# Mutations in a minibinder against SarZ

The target was the HTH-type transcriptional regulator SarZ.

Target sequence: MNDKYIVHFMSKTKKKMIKFIQKELAENNLKEIDPSYGNILTALYESNKPLTMNEIVKKTSKDKSTITALVKKLLDLGYVKKFKSTEDNRVTFIVLTEKAEGIKETYTKISKNLNKTVYSGFSDSEKKVFLDLLKRINDNLNNI

Starting binder: DPDDELFNAFAQFMAYLYRTKRGDEFMAWVRANPNVTFDDFVREFRLSPEEAARLRRLYGANFSRIVEMARAQ

Computed backbone of the complex, before any changes:
């Protein structure tokens, strides 16, 4: 595999992962959930506390305008609610609704199925090295 | 700041209620029933003695303010 094709190869791999998630969502009657909502739902499912908009931005590493748009879609679909401070309107908490809690097990299983498929045949050390190298690539791109 | 702590407690309480499938019912209940107490909440939502004791320690002292914040949403 030629190292000059990293962009092409990563793009194809991402596209395959998105198609896998889309197929699993459809098979579980969750077609309304776009894979792009995934980081927000995962952050909220893994939290033992409410998350502010700023905390979601930090956890997902996406820009604020992108998170605002995705949260609005989740609000419109009924998967999250906003709670505003009456005394400090700058703080908004995002919480999962009963609808989102109702699909948590299915959504988590889809994530686990993707991970199982992606890492099939990997040793624990190979997975760790791969994730460390991927992180290093990301860090190299932060300073440009 | 005591007001930031109260709002954090409100948000944590609401997140707990949604995780335990009580969030929508609670919001409807406080809109329909102003001035409810924590004891009213325990009875209406049929909390076990253990759950009631735990939630009272966390939210009991601020419950009337939590209800006000929920009604204001």
């Amino acid at each position: 595999m030629n190292d000059k094709y990293i962009v092409h190869f990563m793009s194809k791999t991402k596209k395959k992962m998105i198609k896998f998630i889309q197929k699993e969502l459809a098979e579980n009657n969750l077609k309304e959930i776009d894979p792009s909502y995934g980081n927000i739902l995962t952050a909220l499912y893994e939290s033992n506390k409410p998350l502010t908009m700023n905390e979601i931005v930090k956890k997902t590493s996406k820009d604020k305008s992108t998170i605002t748009a995705l949260v609005k879609k989740l609000l419109d679909l009924g998967y999250v609610k906003k709670f505003k401070s009456t005394e400090d309107n700058r703080v908004t908490f995002i919480v999962l609704t009963e609808k989102a809690e109702g699909i948590k097990e299915t959504y988590t299983k889809i994530s686990k199925n993707l991970n199982k498929t992606v890492y099939s045949g990997f040793s624990d050390s190979e997975k760790k090295v791969f994730l460390d190298l991927l992180k290093r690539i990301n860090d190299n791109l932060n300073n440009i | 700041d005591p007001d930031d702590e109260l709002f954090n407690a409100f948000a944590q309480f609401m997140a707990y209620l949604y995780r335990t499938k009580r969030g929508d019912e609670f919001m409807a209940w406080v809109r329909a029933n102003p001035n409810v107490t924590f004891d009213d909440f325990v009875r209406e939502f049929r909390l076990s003695p253990e759950e009631a004791a735990r939630l009272r320690r966390l939210y009991g002292a601020n419950f009337s303010r939590i209800v006000e914040m929920a009604r204001a949403q």

All structures and outcomes here were predicted by a model rather than measured, and real binding may differ.

## 1. Glycine in place of Lys21

Binder Lys21, in a loop, only grazed target Glu98. Glycine here may make the binder more potent than the starting design, by prediction, and this design became the parent. Binder Tyr18 gained a backbone-to-backbone hydrogen bond with target Glu98, and binder Asp24 a salt bridge with target Lys81. Glycine's conformational freedom probably let its neighbours settle.

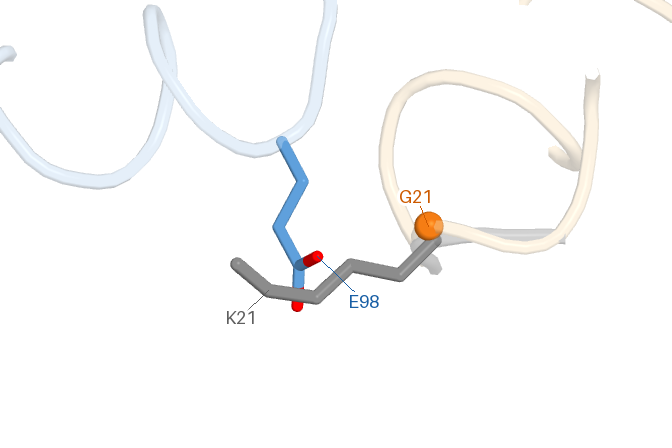
Glycine (orange) in place of Lys21 (gray) near target Glu98 (blue), with the old binder laid onto the new pose. The close-ups each come from a single predicted structure, whose polar contacts are dashed; the description keeps to bonds found in a majority of the models.

## 2. Leucine in place of Asp3, lysine in place of Ala15

In helix 1, Asp3 lay near the like-charged target Glu87, and Ala15 rested on target Pro50 and Val95. Once both mutations were made, the predicted interaction weakened, and the parent stayed. Leu3 met target Glu87, while Lys15 touched target Lys49 and Pro50 but left Val95. Placing two lysines together may have hurt, though neither mutation was tested alone.

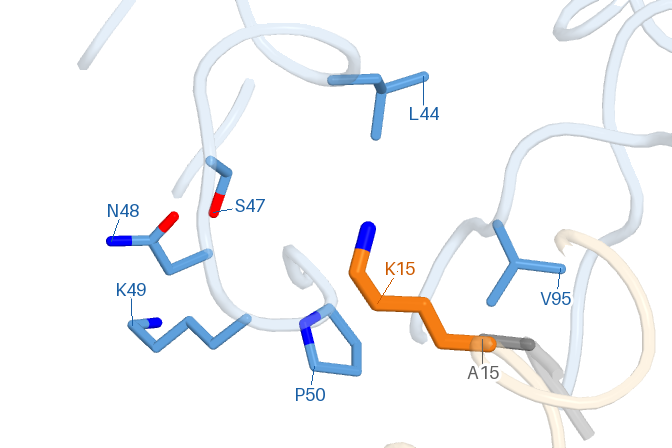
Lysine in place of Ala15 near target Lys49, Pro50 and Val95.

## 3. Arginine in place of Tyr18

Besides its backbone hydrogen bond, Tyr18 in helix 1 lay against target Lys81, Phe83, Val95 and Thr97. The arginine variant was predicted to bind far less strongly than the parent, and could not be placed reliably. A positive charge probably suited this largely nonpolar patch, bordered by a lysine, much less than a ring did.

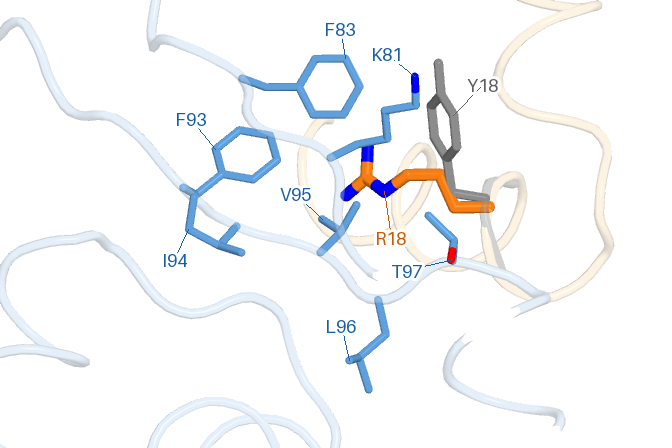
Arginine in place of Tyr18, laid onto the parent's pose, near target Lys81, Phe83 and Val95.

## 4. Histidine in place of Arg19

Arg19 in helix 1 leaned on target Glu101. If tested, the histidine design would be expected to fall far behind the parent. His19 still touched that glutamate, so the loss may reflect arginine's longer reach and positive charge.

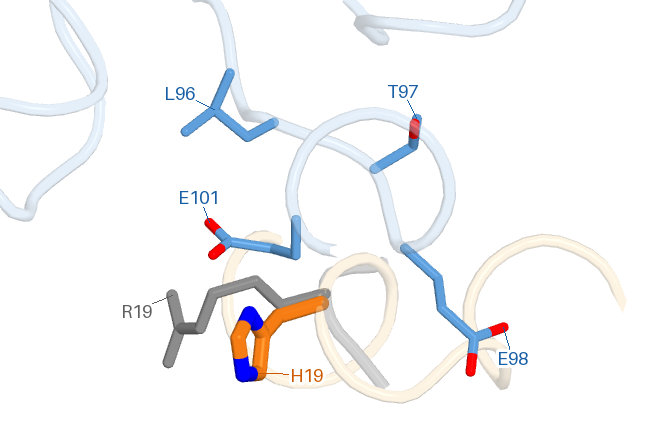
Histidine in place of Arg19 near target Leu96, Glu98 and Glu101.

## 5. Proline in place of Phe7, isoleucine in place of Tyr18

Phe7 in helix 1 contacted target Ser85, Val91 and Phe93, while Tyr18 covered the patch around target Lys81 and Phe83. Introduced together, the mutations severely impaired predicted binding and were dropped. No dependable pose emerged. Proline may have distorted the helix, and isoleucine may have replaced the ring poorly, but their effects could not be separated.

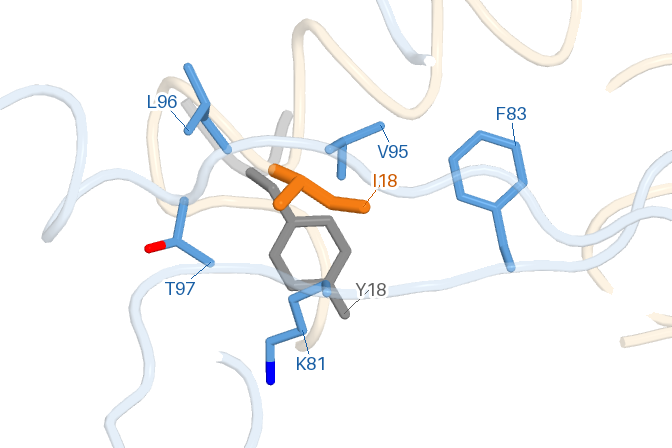
Isoleucine in place of Tyr18 near target Lys81, Phe83 and Thr97.

## 6. Arginine in place of Asp4

Asp4, early in helix 1, had no lasting contact with the target. For arginine, the prediction was a gain of affinity, and the mutation was carried forward. Arg4 merely brushed target Val91, which explained little. Reversing a charge in the binder's acidic N-terminus, near the loop bearing target Glu87, may have helped.

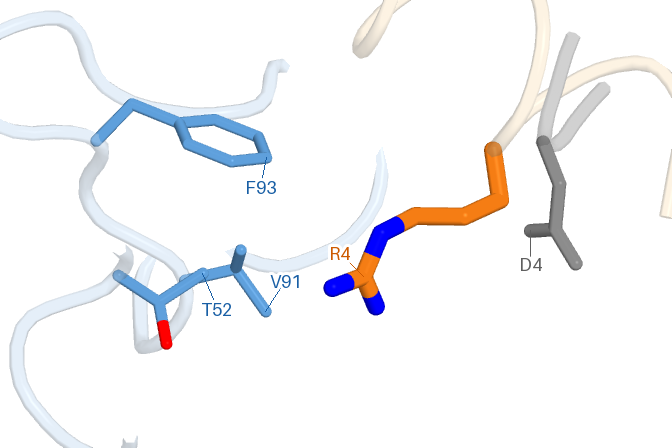
Arginine in place of Asp4 near target Thr52, Val91 and Phe93.

## 7. Tyrosine in place of Ala11

Ala11, midway along helix 1, sat against target Pro50 and Phe93. Tyrosine may leave the binder far less potent than the parent, according to the model. Tyr11 kept both contacts and hydrogen-bonded to the backbone of target Thr86, but binder Phe7 shifted from target Lys84 and Ser85 to Thr86 and Glu87. The bulky ring apparently disturbed a close fit.

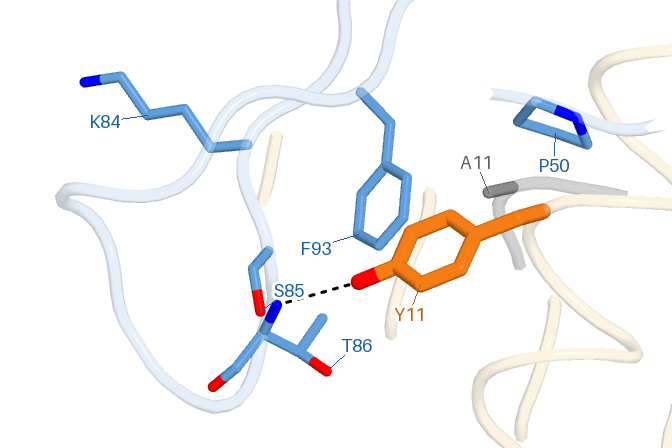
Tyrosine in place of Ala11 near target Pro50, Thr86 and Phe93.

## 8. Arginine in place of Gln73

The binder's last residue, Gln73, touched target Phe83 and hydrogen-bonded to the backbone of target Lys84. With arginine there, the modelled interaction was greatly undermined. The hydrogen bond survived, but the Phe83 contact went, and binder Tyr18 lost target Val95. A longer, charged side chain probably nestled less well against the aromatic ring.

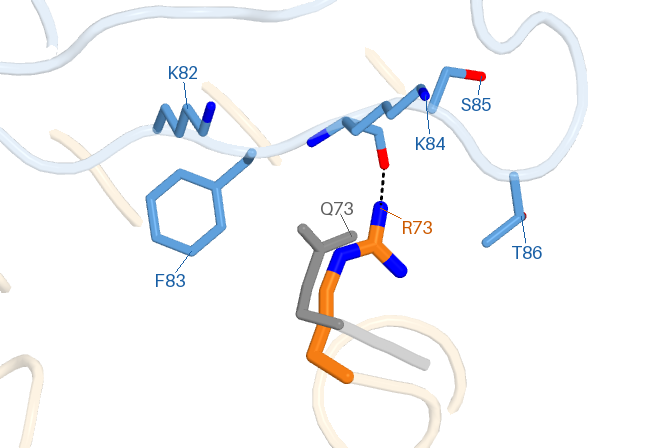
Arginine in place of Gln73 near target Phe83 and Lys84.

## 9. Histidine in place of Arg19, alongside Arg4

In the parent now carrying Arg4, Arg19 still rested on target Glu101. The histidine variant was computed to bind less strongly than this parent. His19 kept the contact and added a hydrogen bond to the glutamate, which evidently did not compensate, perhaps because histidine is mostly uncharged.

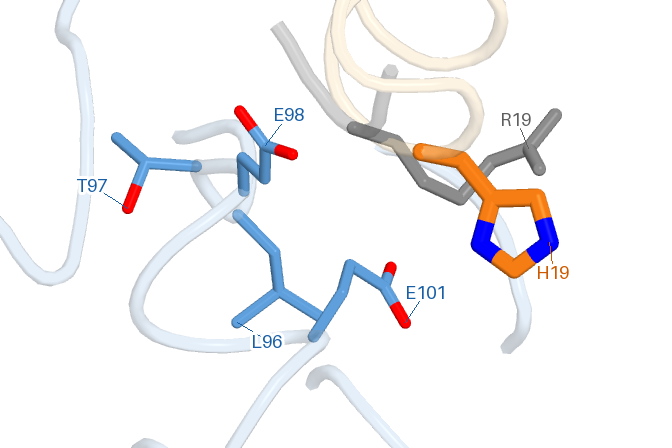
Histidine in place of Arg19 near target Thr97, Glu98 and Glu101.

## 10. Leucine in place of Asn8, glycine in place of Ala15

In helix 1, Asn8 skimmed target Phe93, and Ala15 contacted target Pro50 and Val95. In a test, this design would be expected to come out ahead, and it became the parent. Leu8 packed against target Phe93, while Gly15 only grazed target Val95 and Leu96. Binder Arg4 settled on target Val91 and binder Arg19 on target Leu96, although Tyr18 lost target Val95. Better nonpolar packing or a closer approach of the helix could have been responsible.

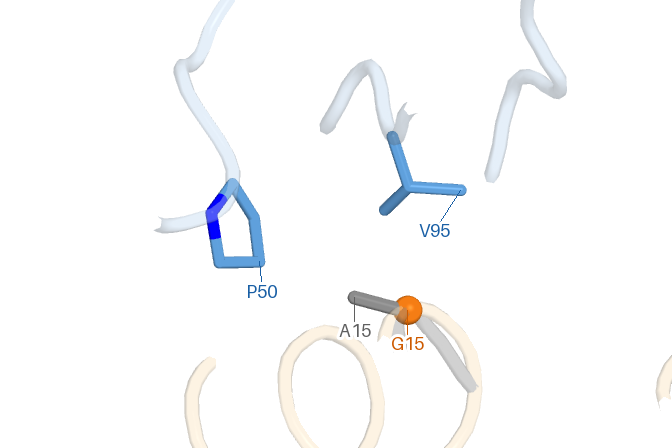
Glycine in place of Ala15 near target Pro50 and Val95.

## 11. Tyrosine in place of Gly21

Gly21 in the binder's loop scarcely reached target Glu98. When introduced, tyrosine sharply impaired predicted binding. Tyr21 lay on target Glu98 and Glu101 and hydrogen-bonded to the backbone of target Gly102. However, binder Tyr18 lost its backbone bond, Arg19 left target Leu96, and Asp24 approached the like-charged target Glu98. The new contacts seemed to cost the arrangement that glycine had allowed.

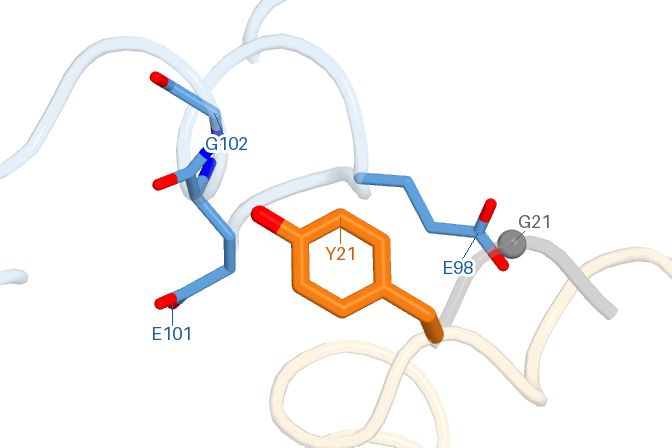
Tyrosine in place of Gly21 near target Glu98, Glu101 and Gly102.

## 12. Tyrosine in place of Arg65

Arg65 in helix 5 made no consistent contact with the target. The prediction for tyrosine was essentially unchanged affinity, and the parent stayed. Tyr65 found no regular partner either, probably because it lay outside the interface.

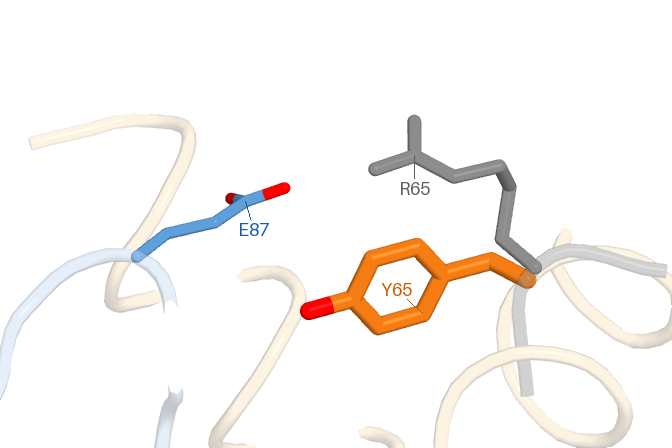
Tyrosine in place of Arg65, shown with target Glu87.

## 13. Glutamine in place of Tyr18

Tyr18 now covered target Lys81, Phe83 and Thr97, with its backbone bonded to target Glu98. Glutamine may render the binder far less potent than the parent, going by the prediction. The model found no convincing placement for it. Since a neutral side chain fared as badly as arginine, the missing ring was the likelier common cause.

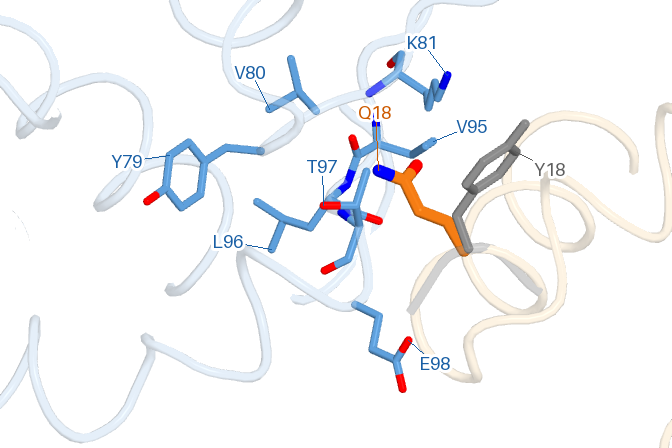
Glutamine in place of Tyr18, laid onto the parent's pose, near target Lys81, Thr97 and Glu98.

## 14. Alanine in place of Phe7

Binder Phe7 spanned target Phe83, Lys84, Ser85, Val91 and Phe93. Once it became alanine, the predicted interaction remained about as strong, and the parent was retained. Ala7 hardly reached target Phe93, and binder Arg4 and Leu8 lost their packing. The contacts did not explain this tolerance, but it suggested that a well-packed residue can be dispensable.

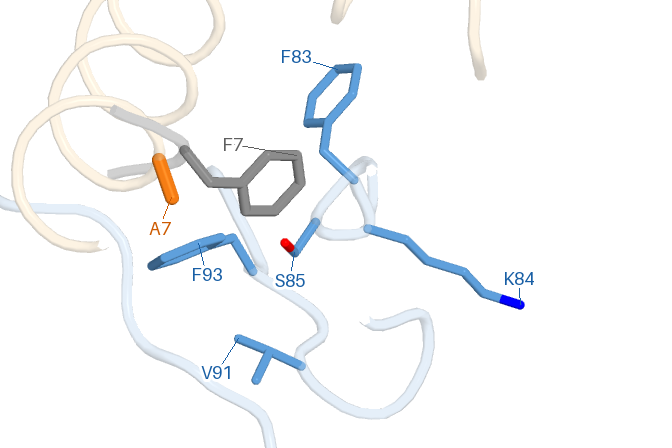
Alanine in place of Phe7 near target Phe83, Val91 and Phe93.

## 15. Leucine in place of Ala72

Ala72 in helix 5 lightly touched target Thr86. The leucine variant was predicted to bind about as strongly as the parent and was not kept. Its contact was just as marginal, so the extra bulk probably buried little.

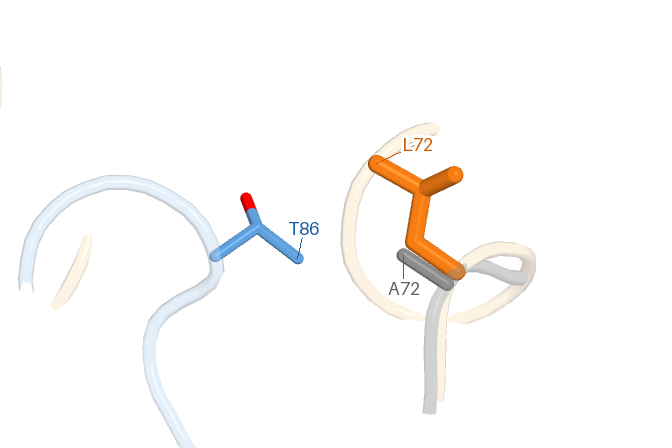
Leucine in place of Ala72 near target Thr86.

## 16. Alanine in place of Leu8

Binder Leu8 lay against target Phe93. If tested, the alanine design would be expected to finish about level with the parent, which stayed. Ala8 still met that ring, so leucine's bulk seemed unnecessary. The gain in design 10 could have come from Gly15, from removing Asn8, or from both.

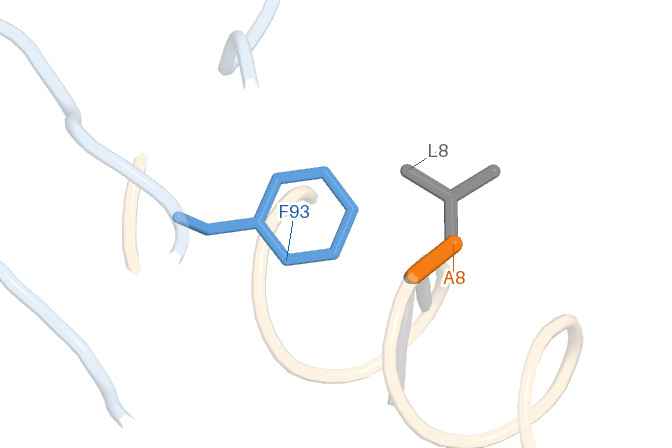
Alanine in place of Leu8 near target Phe93.

## 17. Lysine in place of Arg65

Binder Arg65 had no stable partner on the target. Introducing lysine had no appreciable effect on predicted binding, and arginine remained. Lys65 kept the charge and likewise made no lasting contact, as would fit a peripheral position.

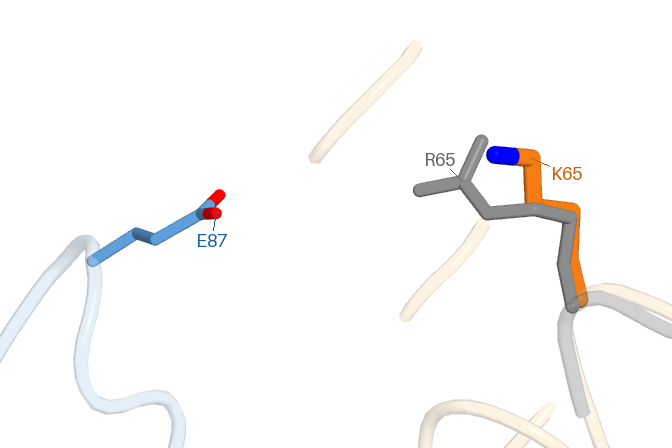
Lysine in place of Arg65, shown with target Glu87.

## What the predictions favored

The best was design 10, predicted to bind far better than the start. It carried arginine in place of Asp4, leucine in place of Asn8, and glycine in place of both Ala15 and Lys21.

Final binder: DPDRELFLAFAQFMGYLYRTGRGDEFMAWVRANPNVTFDDFVREFRLSPEEAARLRRLYGANFSRIVEMARAQ

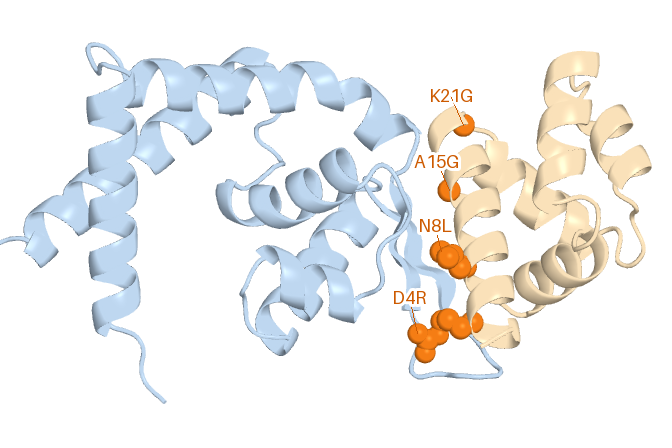
The final complex, with the target pale blue, the binder pale orange and side chains that differ from the start as orange spheres.

In this confidently modelled interface, binder helix 1 lay across the target strands bearing Phe83 and Phe93. The predictions favored tyrosine at binder position 18, against target Lys81 and Phe83, and arginine at 19, beside target Glu101. They also favored a small alanine at binder position 11, glutamine at 73, glycine at 21 and arginine over aspartate at 4. Glycine at 15 did well when paired with leucine or alanine at 8. Binder Phe10 and Met14 also touched target Phe83 but were never varied, while positions 65 and 72 tolerated the mutations tried, and 7 accepted alanine.

On these predictions, a binder should avoid losing the ring at 18, trading Arg19 for histidine or Gln73 for arginine, and putting bulk at 11, 21 or possibly 15, even where that adds a hydrogen bond.